# Side-chain swaps in a minibinder against a pentapeptide repeat-containing protein

The target is a pentapeptide repeat-containing protein from Cyanophyceae.

Target sequence: MSASSGRSSDSFDKHGFLSRYAPAIINQNRANQMLADYGRGRRDFRRLDLRGITLEDVNLAGADLSGSDLSNATLTNVDLTDTKLIEVQLINAELTEVQLHQANLSRANLRGAKLTRTSLAAATLRGTVLPNGRLSD

Starting minibinder sequence: MYSRRYIDRMAEAAARDPASAREGSALHRRIREIGRRLAREIGEEPDSDEVMGKIRRLRERDPSLSTFSVDQLFVLLLIYRALRRQ

Predicted structure:
């Protein structure tokens, strides 16, 4: 299913160039805006497309990222303490030194995620797909 | 500022792709054509919010740019800037 490939840049994107490079750049810019808004006190970041982004040394404690797509993201030294991550997609994400104390990962999907020095023990995991693909009760 | 370098790296990777980097190719010419129009209005403005605002206004005034989304034009500008540095 490739309906999105025929958008407003048909002649330009006949070779898949824009489709290959634009999404990651666009999503990273969206992440930059989210961080700026967080610094101004905003906490509602639900249902964002954040696929493939990189976050390093950032604080998002208390944020609501529910429904957002962080598949293939790389998070290093990120504070997600007290976050709402309900139904978040983290498929194949890399999480290194991520703080998840009191995070709510209910119904989140972590299939294929690589966790390094990152514990899920203090997070809510109701209905969560774990990195190995198993459903948590 | 935490992720500005990642955006720059991604744009540089796109600029080094043989499909975009080869002078004389249709893609290379199209990127430079669009990039020059954007750069005339925007220059080397580093602030993404300011750039996005200028793209939005330019897109409204220039029918040749309206076939692209604002996000797509932002990406093309970054790739153009990277191509110029080569």
């Amino acid at each position: 299913m490739s309906a999105s490939s025929g958008r407003s840049s048909d002649s330009f994107d006949k070779h898949g160039f824009l489709s290959r490079y634009a999404p990651a750049i666009i999503n990273q810019n969206r992440a930059n805006q989210m961080l700026a808004d967080y610094g101004r006190g905003r906490r509602d970041f639900r249902r964002l497309d954040l696929r493939g982004i990189t976050l390093e040394d950032v604080n998002l404690a208390g944020a609501d990222l529910s429904g957002s797509d962080l598949s293939n993201a790389t998070l290093t030294n990120v504070d997600l303490t007290d976050t709402k991550l309900i139904e978040v997609q983290l498929i194949n994400a890399e999480l290194t030194e991520v703080q998840l104390h009191q995070a709510n990962l209910s119904r989140a999907n972590l299939r294929g995620a690589k966790l390094t020095r990152t514990s899920l023990a203090a997070a809510t995991l109701r209905g969560t797909v774990l990195p190995n693909g198993r459903l948590s009760d | 500022m935490y992720s500005r370098r990642y955006i720059d790296r991604m744009a540089e990777a796109a600029a080094r792709d043989p499909a975009s980097a080869r002078e004389g190719s249709a893609l290379h010419r199209r990127i430079r054509e669009i990039g020059r129009r954007l750069a005339r209005e925007i220059g080397e403005e580093p602030d993404s919010d300011e750039v996005m605002g200028k793209i939005r206004r330019l897109r409204e005034r220039d029918p040749s740019l309206s076939t692209f989304s604002v996000d797509q034009l932002f990406v093309l500008l970054l790739i153009y800037r990277a191509l110029r540095r080569q």

All structures and binding outcomes here are computed predictions, and none comes from an experiment.

## A to S at position 14, L to F at 27, F to I at 68

In the starting binder, A14 lies against target F17 and Y21, L27 against target F12 and F17, and F68 against target S9 and F12. The mutant is predicted to bind far worse, so the starting design remains the parent sequence. No reliable complex emerges. The swaps may together spoil the fit around the target's aromatic rings.

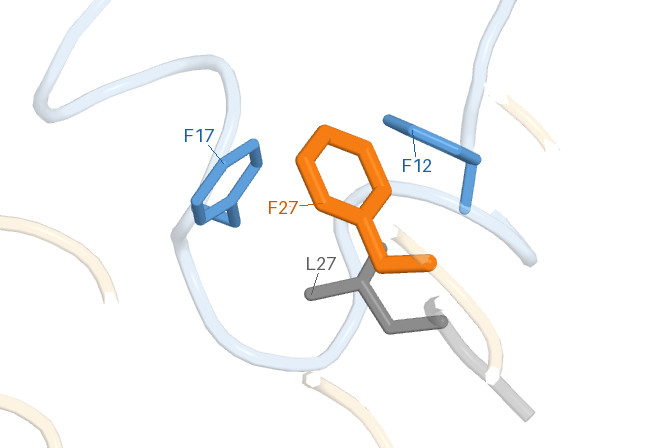
L to F at position 27, overlaid on the parent pose, with the old side chain gray, the new one orange and target F12 and F17 blue. Only one of the repeated predictions is pictured each time, with dashes for its possible hydrogen bonds; the discussion ignores those that don't recur across predictions.

## T to D at position 67

The binder's loop residue T67 rests on target S8. This mutant scores above the parent sequence and replaces it. D67 lightly contacts target G6, R7, S8 and S9. A carboxylate may suit this polar, positively charged stretch, although no salt bridge appears.

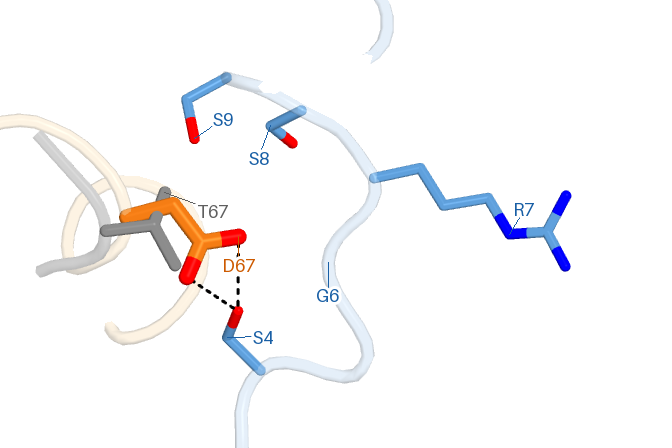
T to D at position 67, beside target G6, R7, S8 and S9.

## S to Y at position 3, A to E at 13, V to Y at 75

Binder S3 and A13 graze target N32 and Y21, respectively, while V75 in helix 4 nestles against target A22, I25 and I26. The calculation strongly disfavors the mutant and cannot place it with confidence. Tyrosine may be too large for the valine's site, though that swap is not tested alone.

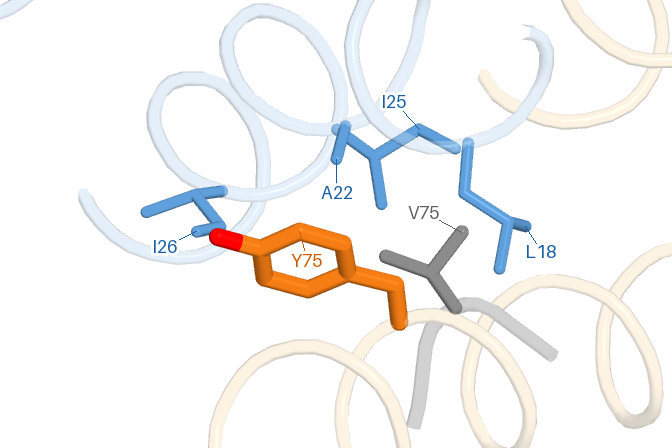
V to Y at position 75, with target L18, A22, I25 and I26.

## A to L at position 13, F to W at 68, V to Q at 75

Binder A13 brushes target Y21, F68 covers target S8, S9, F12 and L18, and V75 meets target A22, I25 and I26. The mutant underperforms badly in silico, with no dependable pose. Burying a polar glutamine or accommodating the larger tryptophan could each be costly.

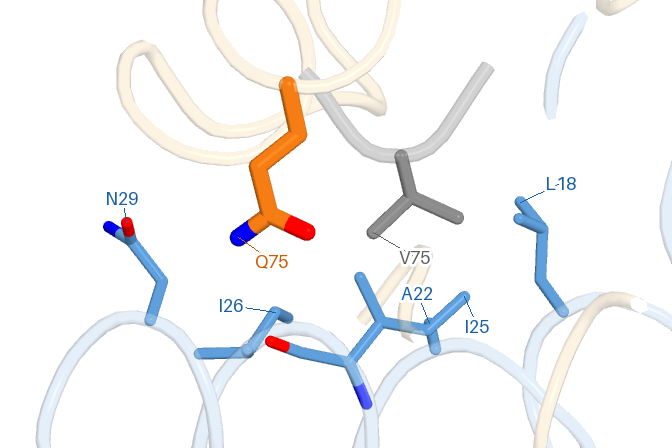
V to Q at position 75, overlaid on the parent pose near target A22, I25 and I26.

## Y to P at position 2, S to Y at 3, D to E at 71

At the binder's N-terminus, Y2 contacts target L35 and V58, and S3 skims target N32. D71 in helix 4 leans on target I26. These swaps are predicted to destabilize the complex greatly, leaving its geometry uncertain. Proline may distort the terminal loop, or the longer glutamate may fit poorly.

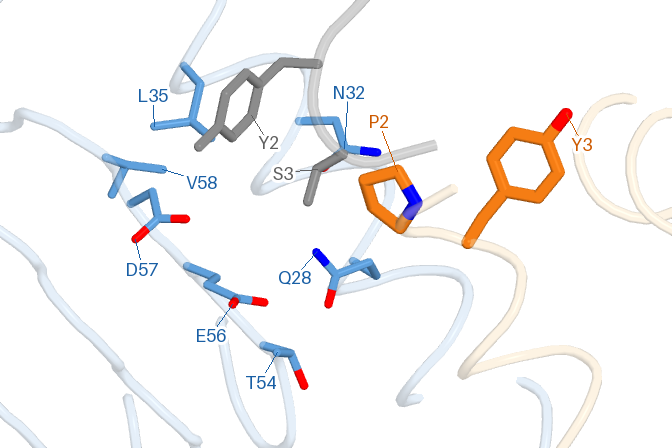
Y to P at position 2 and S to Y at position 3, overlaid on the parent pose near target N32, L35 and V58.

## M to E at position 10, R to N at 30, F to Y at 74

M10 in binder helix 1 lies across target A24, I25 and Q28. Binder R30 hydrogen-bonds to target S8 and contacts F12, while binder F74 meets target N29. The mutant scores far below the parent sequence and lacks a trustworthy pose. One plausible cause is the charge that glutamate brings to a largely nonpolar patch.

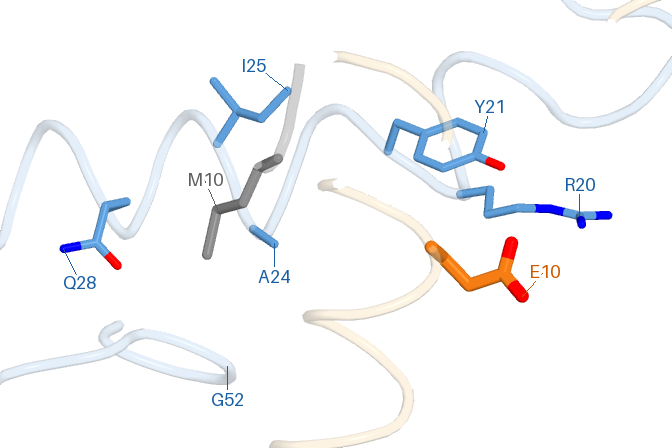
M to E at position 10, overlaid on the parent pose near target A24, I25 and Q28.

## R to Y at position 5, I to M at 31, Q to W at 72

Binder R5 forms a salt bridge with target E56, I31 in helix 2 contacts target F12 and F17, and Q72 just reaches target L18. Predicted binding is much worse, and the new contacts cannot be assigned. Tyrosine cannot keep the salt bridge, and the other swaps may disturb the hydrophobic packing.

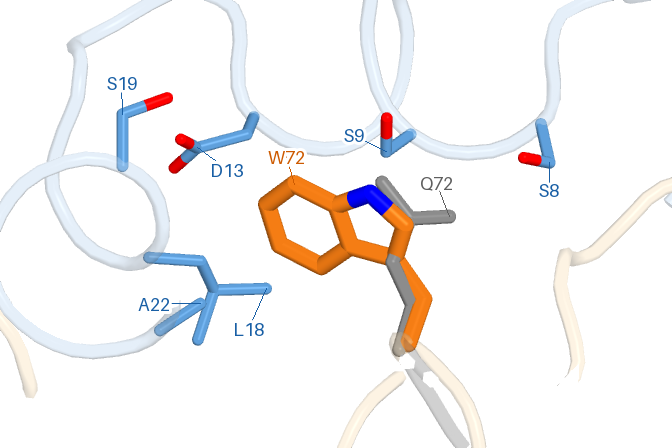
Q to W at position 72, with target L18, S19 and A22.

## Y to I at position 6, D to A at 49, Q to E at 72

Y6 in binder helix 1 lies on target Q28, T54 and E56, hydrogen-bonding to the last. Binder D49 and Q72 make marginal contact with target Q33 and L18, respectively. The mutant is predicted to bind far better and becomes the parent sequence.

I6 keeps the tyrosine's partners without the hydrogen bond, E72 settles against target L18, and A49 stays peripheral. Elsewhere, binder I7 gains contact with target I25 and R9 gains a salt bridge to target E56, while A14 loses target F17. The compact isoleucine may let helix 1 seat better, but the gain belongs to the swaps as a group.

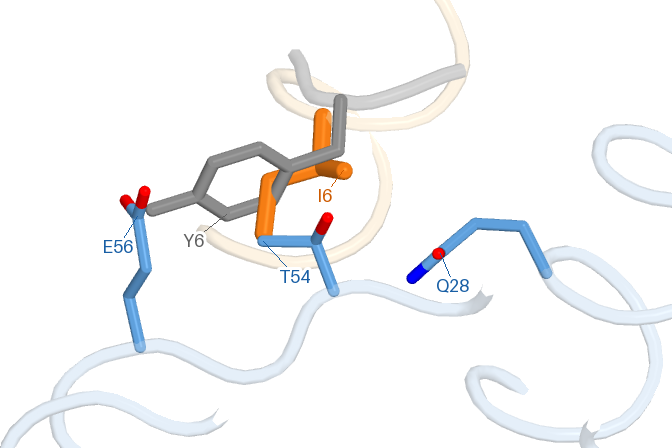
Y to I at position 6, with target Q28, T54 and E56.

## S to N at position 3, R to D at 9, R to P at 30

Binder S3 grazes target N32 and L35, R9 pairs with target E56, and R30 contacts target S8 and F12. The mutant is heavily disfavored by the calculation, which finds no convincing pose. Aspartate probably repels target E56, and proline may break binder helix 2.

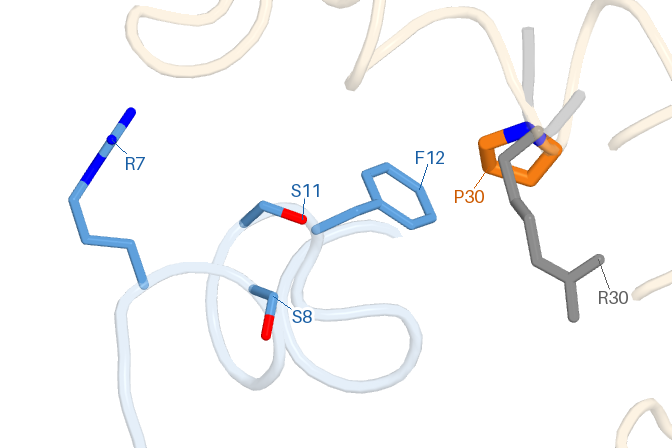
R to P at position 30, with target S8 and F12.

## Y to S at position 2

In the current parent sequence, Y2 has no consistent target partner. The mutant scores far below it and cannot be reliably positioned. The contacts do not explain this loss.

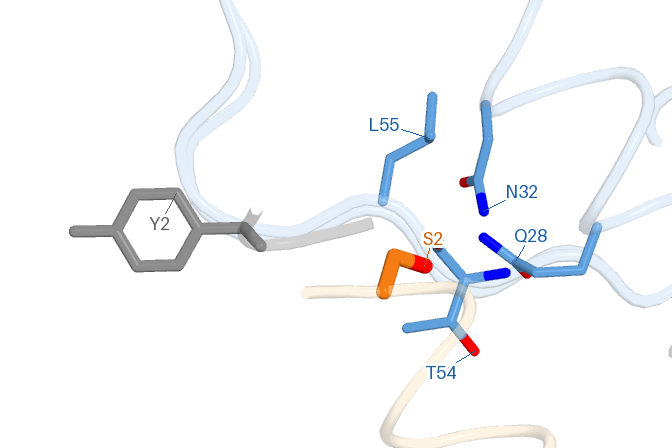
Y to S at position 2, overlaid on the parent pose near target Q28, N32 and T54.

## R to Y at position 5

Binder R5, just before helix 1, makes a salt bridge with target E56. On its own, this swap is predicted to destabilize the complex severely. The pose is unresolved, but the lost charge pairing is a likely cause, and may also have hurt the earlier mutant carrying this swap.

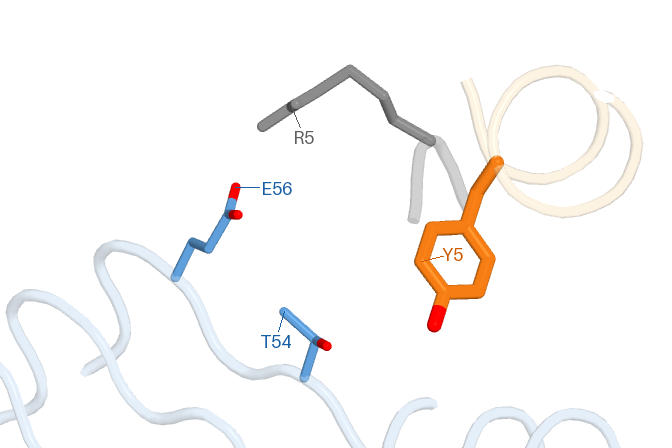
R to Y at position 5, overlaid on the parent pose near target T54 and E56.

## I to R at position 6, R to H at 9, R to Y at 30

Binder I6 contacts target Q28, T54 and E56, R9 bridges to that same glutamate, and R30 engages target S8 and F12. The mutant greatly underperforms in silico, without a credible binding mode. Histidine, shorter and mostly neutral, probably replaces arginine poorly, and the other swaps may disrupt packing.

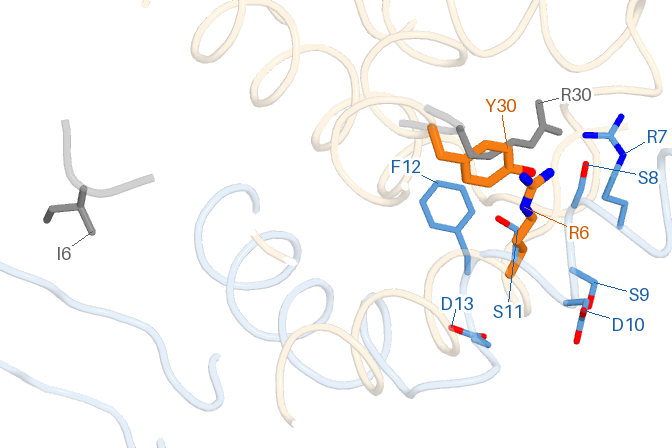
I to R at position 6 and R to Y at position 30, overlaid on the parent pose, with target R7, S8 and F12.

## I to R at position 7, S to D at 64, L to R at 76

Binder I7 sits against target I25, Q28 and N29, S64 brushes target S8, and L76 in helix 4 meets target F12 and L18. The mutant is predicted to bind much worse, and its placement is uncertain. Both arginines put charge where aliphatic side chains were packed, which likely carries a desolvation cost.

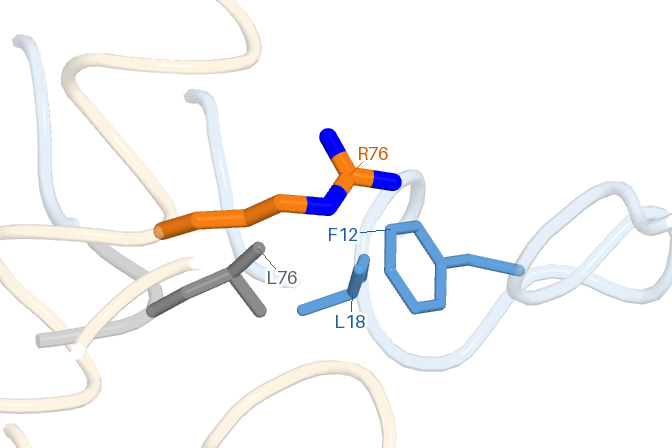
L to R at position 76, with target F12 and L18.

## A to E at position 11

A11 in binder helix 1 makes only glancing contact with target I25. The calculation strongly disfavors the swap and yields no dependable complex. A longer, charged side chain probably finds neither room nor a polar partner beside the isoleucine.

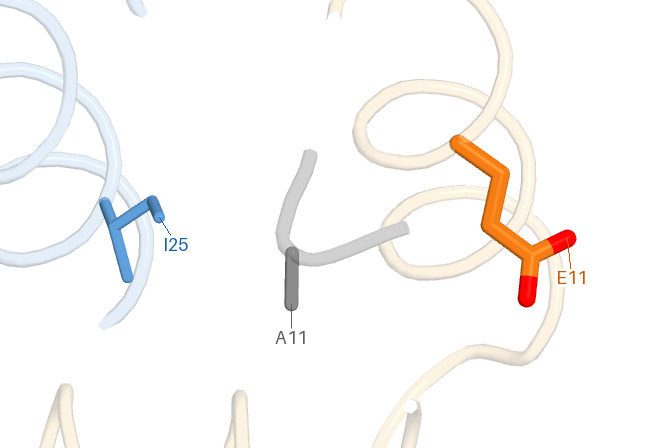
A to E at position 11, overlaid on the parent pose beside target I25.

## I to F at position 7

Binder I7 rests on I25, Q28 and N29 of a target helix. The mutant scores far below the parent sequence. F7 retains those partners, while binder Y2 gains target V58 and binder F74 gains target I25. These added contacts do not explain the drop, although the rigid ring may strain a site suited to isoleucine.

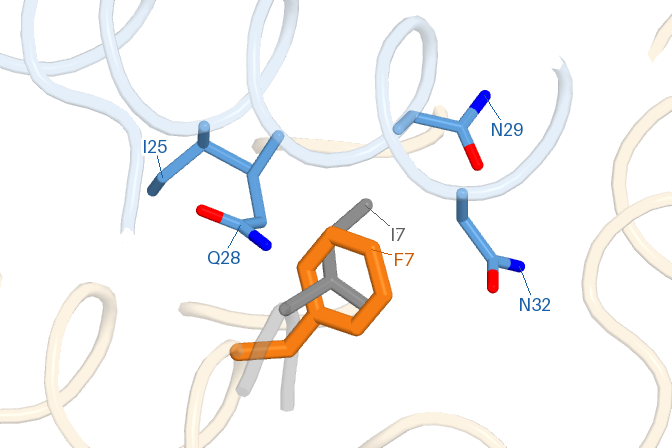
I to F at position 7, with target I25, Q28, N29 and N32.

## M to Y at position 10, M to T at 52, V to K at 75

Binder M10 contacts target I25 and Q28, M52 in helix 3 skims target N29, and V75 fits against target A22, I25 and I26. The swaps are predicted to destabilize the complex sharply, and no clear pose results. Lysine may be a poor match here because, like tyrosine and glutamine, it is larger and more polar than valine.

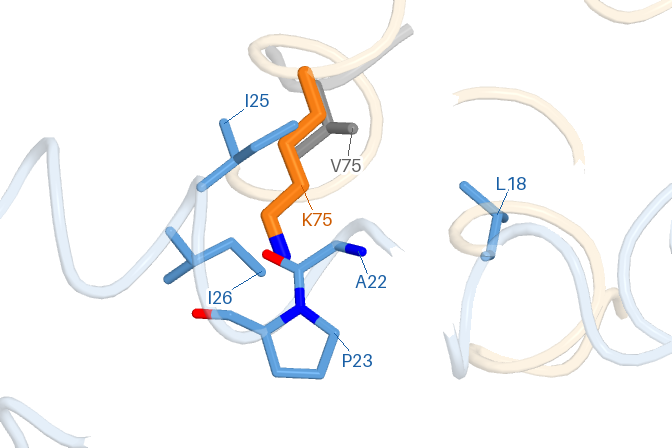
V to K at position 75, overlaid on the parent pose near target A22, I25 and I26.

## A to V at position 13, L to F at 27, R to M at 30

Binder A13 grazes target Y21, L27 contacts target F12 and F17, and R30 reaches target S8 and F12. The mutant underperforms by a wide margin in silico, with its contacts unresolved. Methionine cannot reproduce arginine's hydrogen bonding, and phenylalanine may crowd the target's rings.

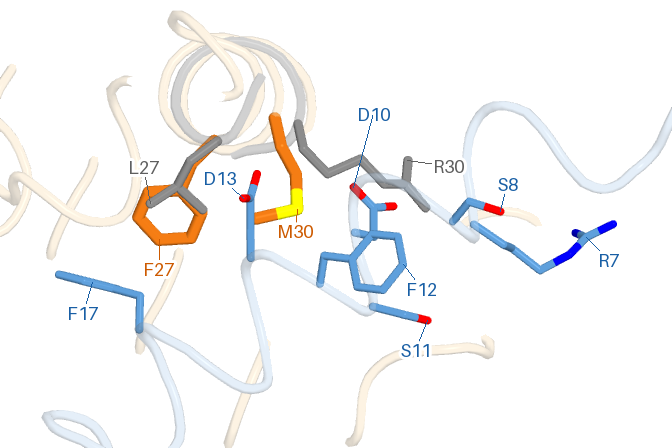
L to F at position 27 and R to M at position 30, with target S8, F12 and F17.

## A to R at position 13, A to E at 19, S to D at 48

Binder A13 lightly touches target Y21, loop residue A19 has no regular partner, and S48 in helix 3 hydrogen-bonds to target N29. The mutant is favored by the calculation, and its swaps are kept. R13 still only brushes target Y21, E19 stays free of the target, and D48 loses the hydrogen bond while remaining near target N29. The contacts do not account for the gain, which might reflect altered surface charge.

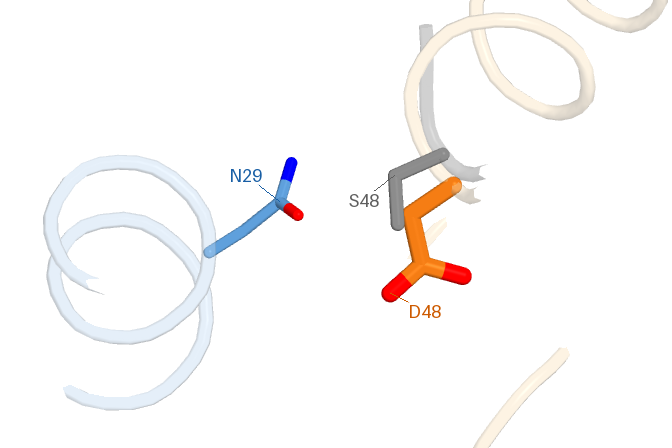
S to D at position 48, beside target N29.

## The combined swaps and what the predictions favor

This last mutant is the best overall and is predicted to bind far better than the starting design, with a confidently modelled interface. It carries I6, R13, E19, D48, A49, D67 and E72.

Final sequence: MYSRRIIDRMAERAARDPESAREGSALHRRIREIGRRLAREIGEEPDDAEVMGKIRRLRERDPSLSDFSVDELFVLLLIYRALRRQ

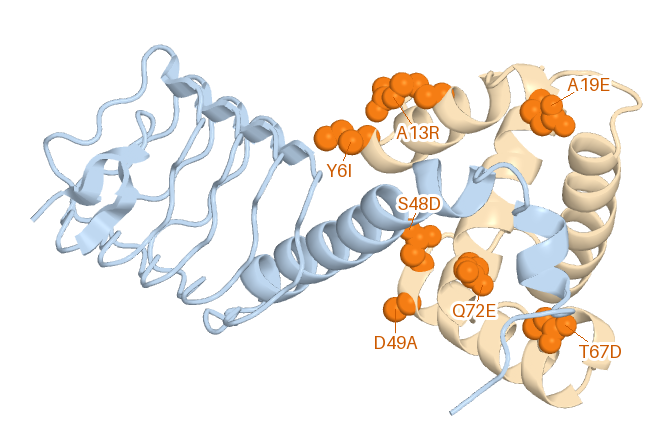
The whole final complex, with the target pale blue, the binder pale orange and side chains that differ from the start as orange spheres.

The predictions favor a closely fitted hydrophobic center. Binder A14, L27, I31, F68, L76 and I79 cover the patch formed by target F12, F17, L18 and Y21. Binder I7, M10 and V75 supply nonpolar, nonaromatic side chains around target I25, and I6 extends this surface to target T54.

At the edges, they favor matched polar groups. Binder R9 pairs with target E56, D17 pairs with target R20, and R30 hydrogen-bonds to target S8. Aspartate is preferred to threonine at binder position 67, which in the final model makes hydrogen bonds involving backbone atoms with target R7, S8 and S9.

Single swaps argue against phenylalanine at binder position 7 and glutamate at 11, and for keeping Y2 and R5, although neither is a steady contact in the final model. Combined swaps suggest, less firmly, avoiding charge or extra bulk at binder positions 10, 75 and 76, an aromatic ring at 27, and the loss of arginine at 9 or 30.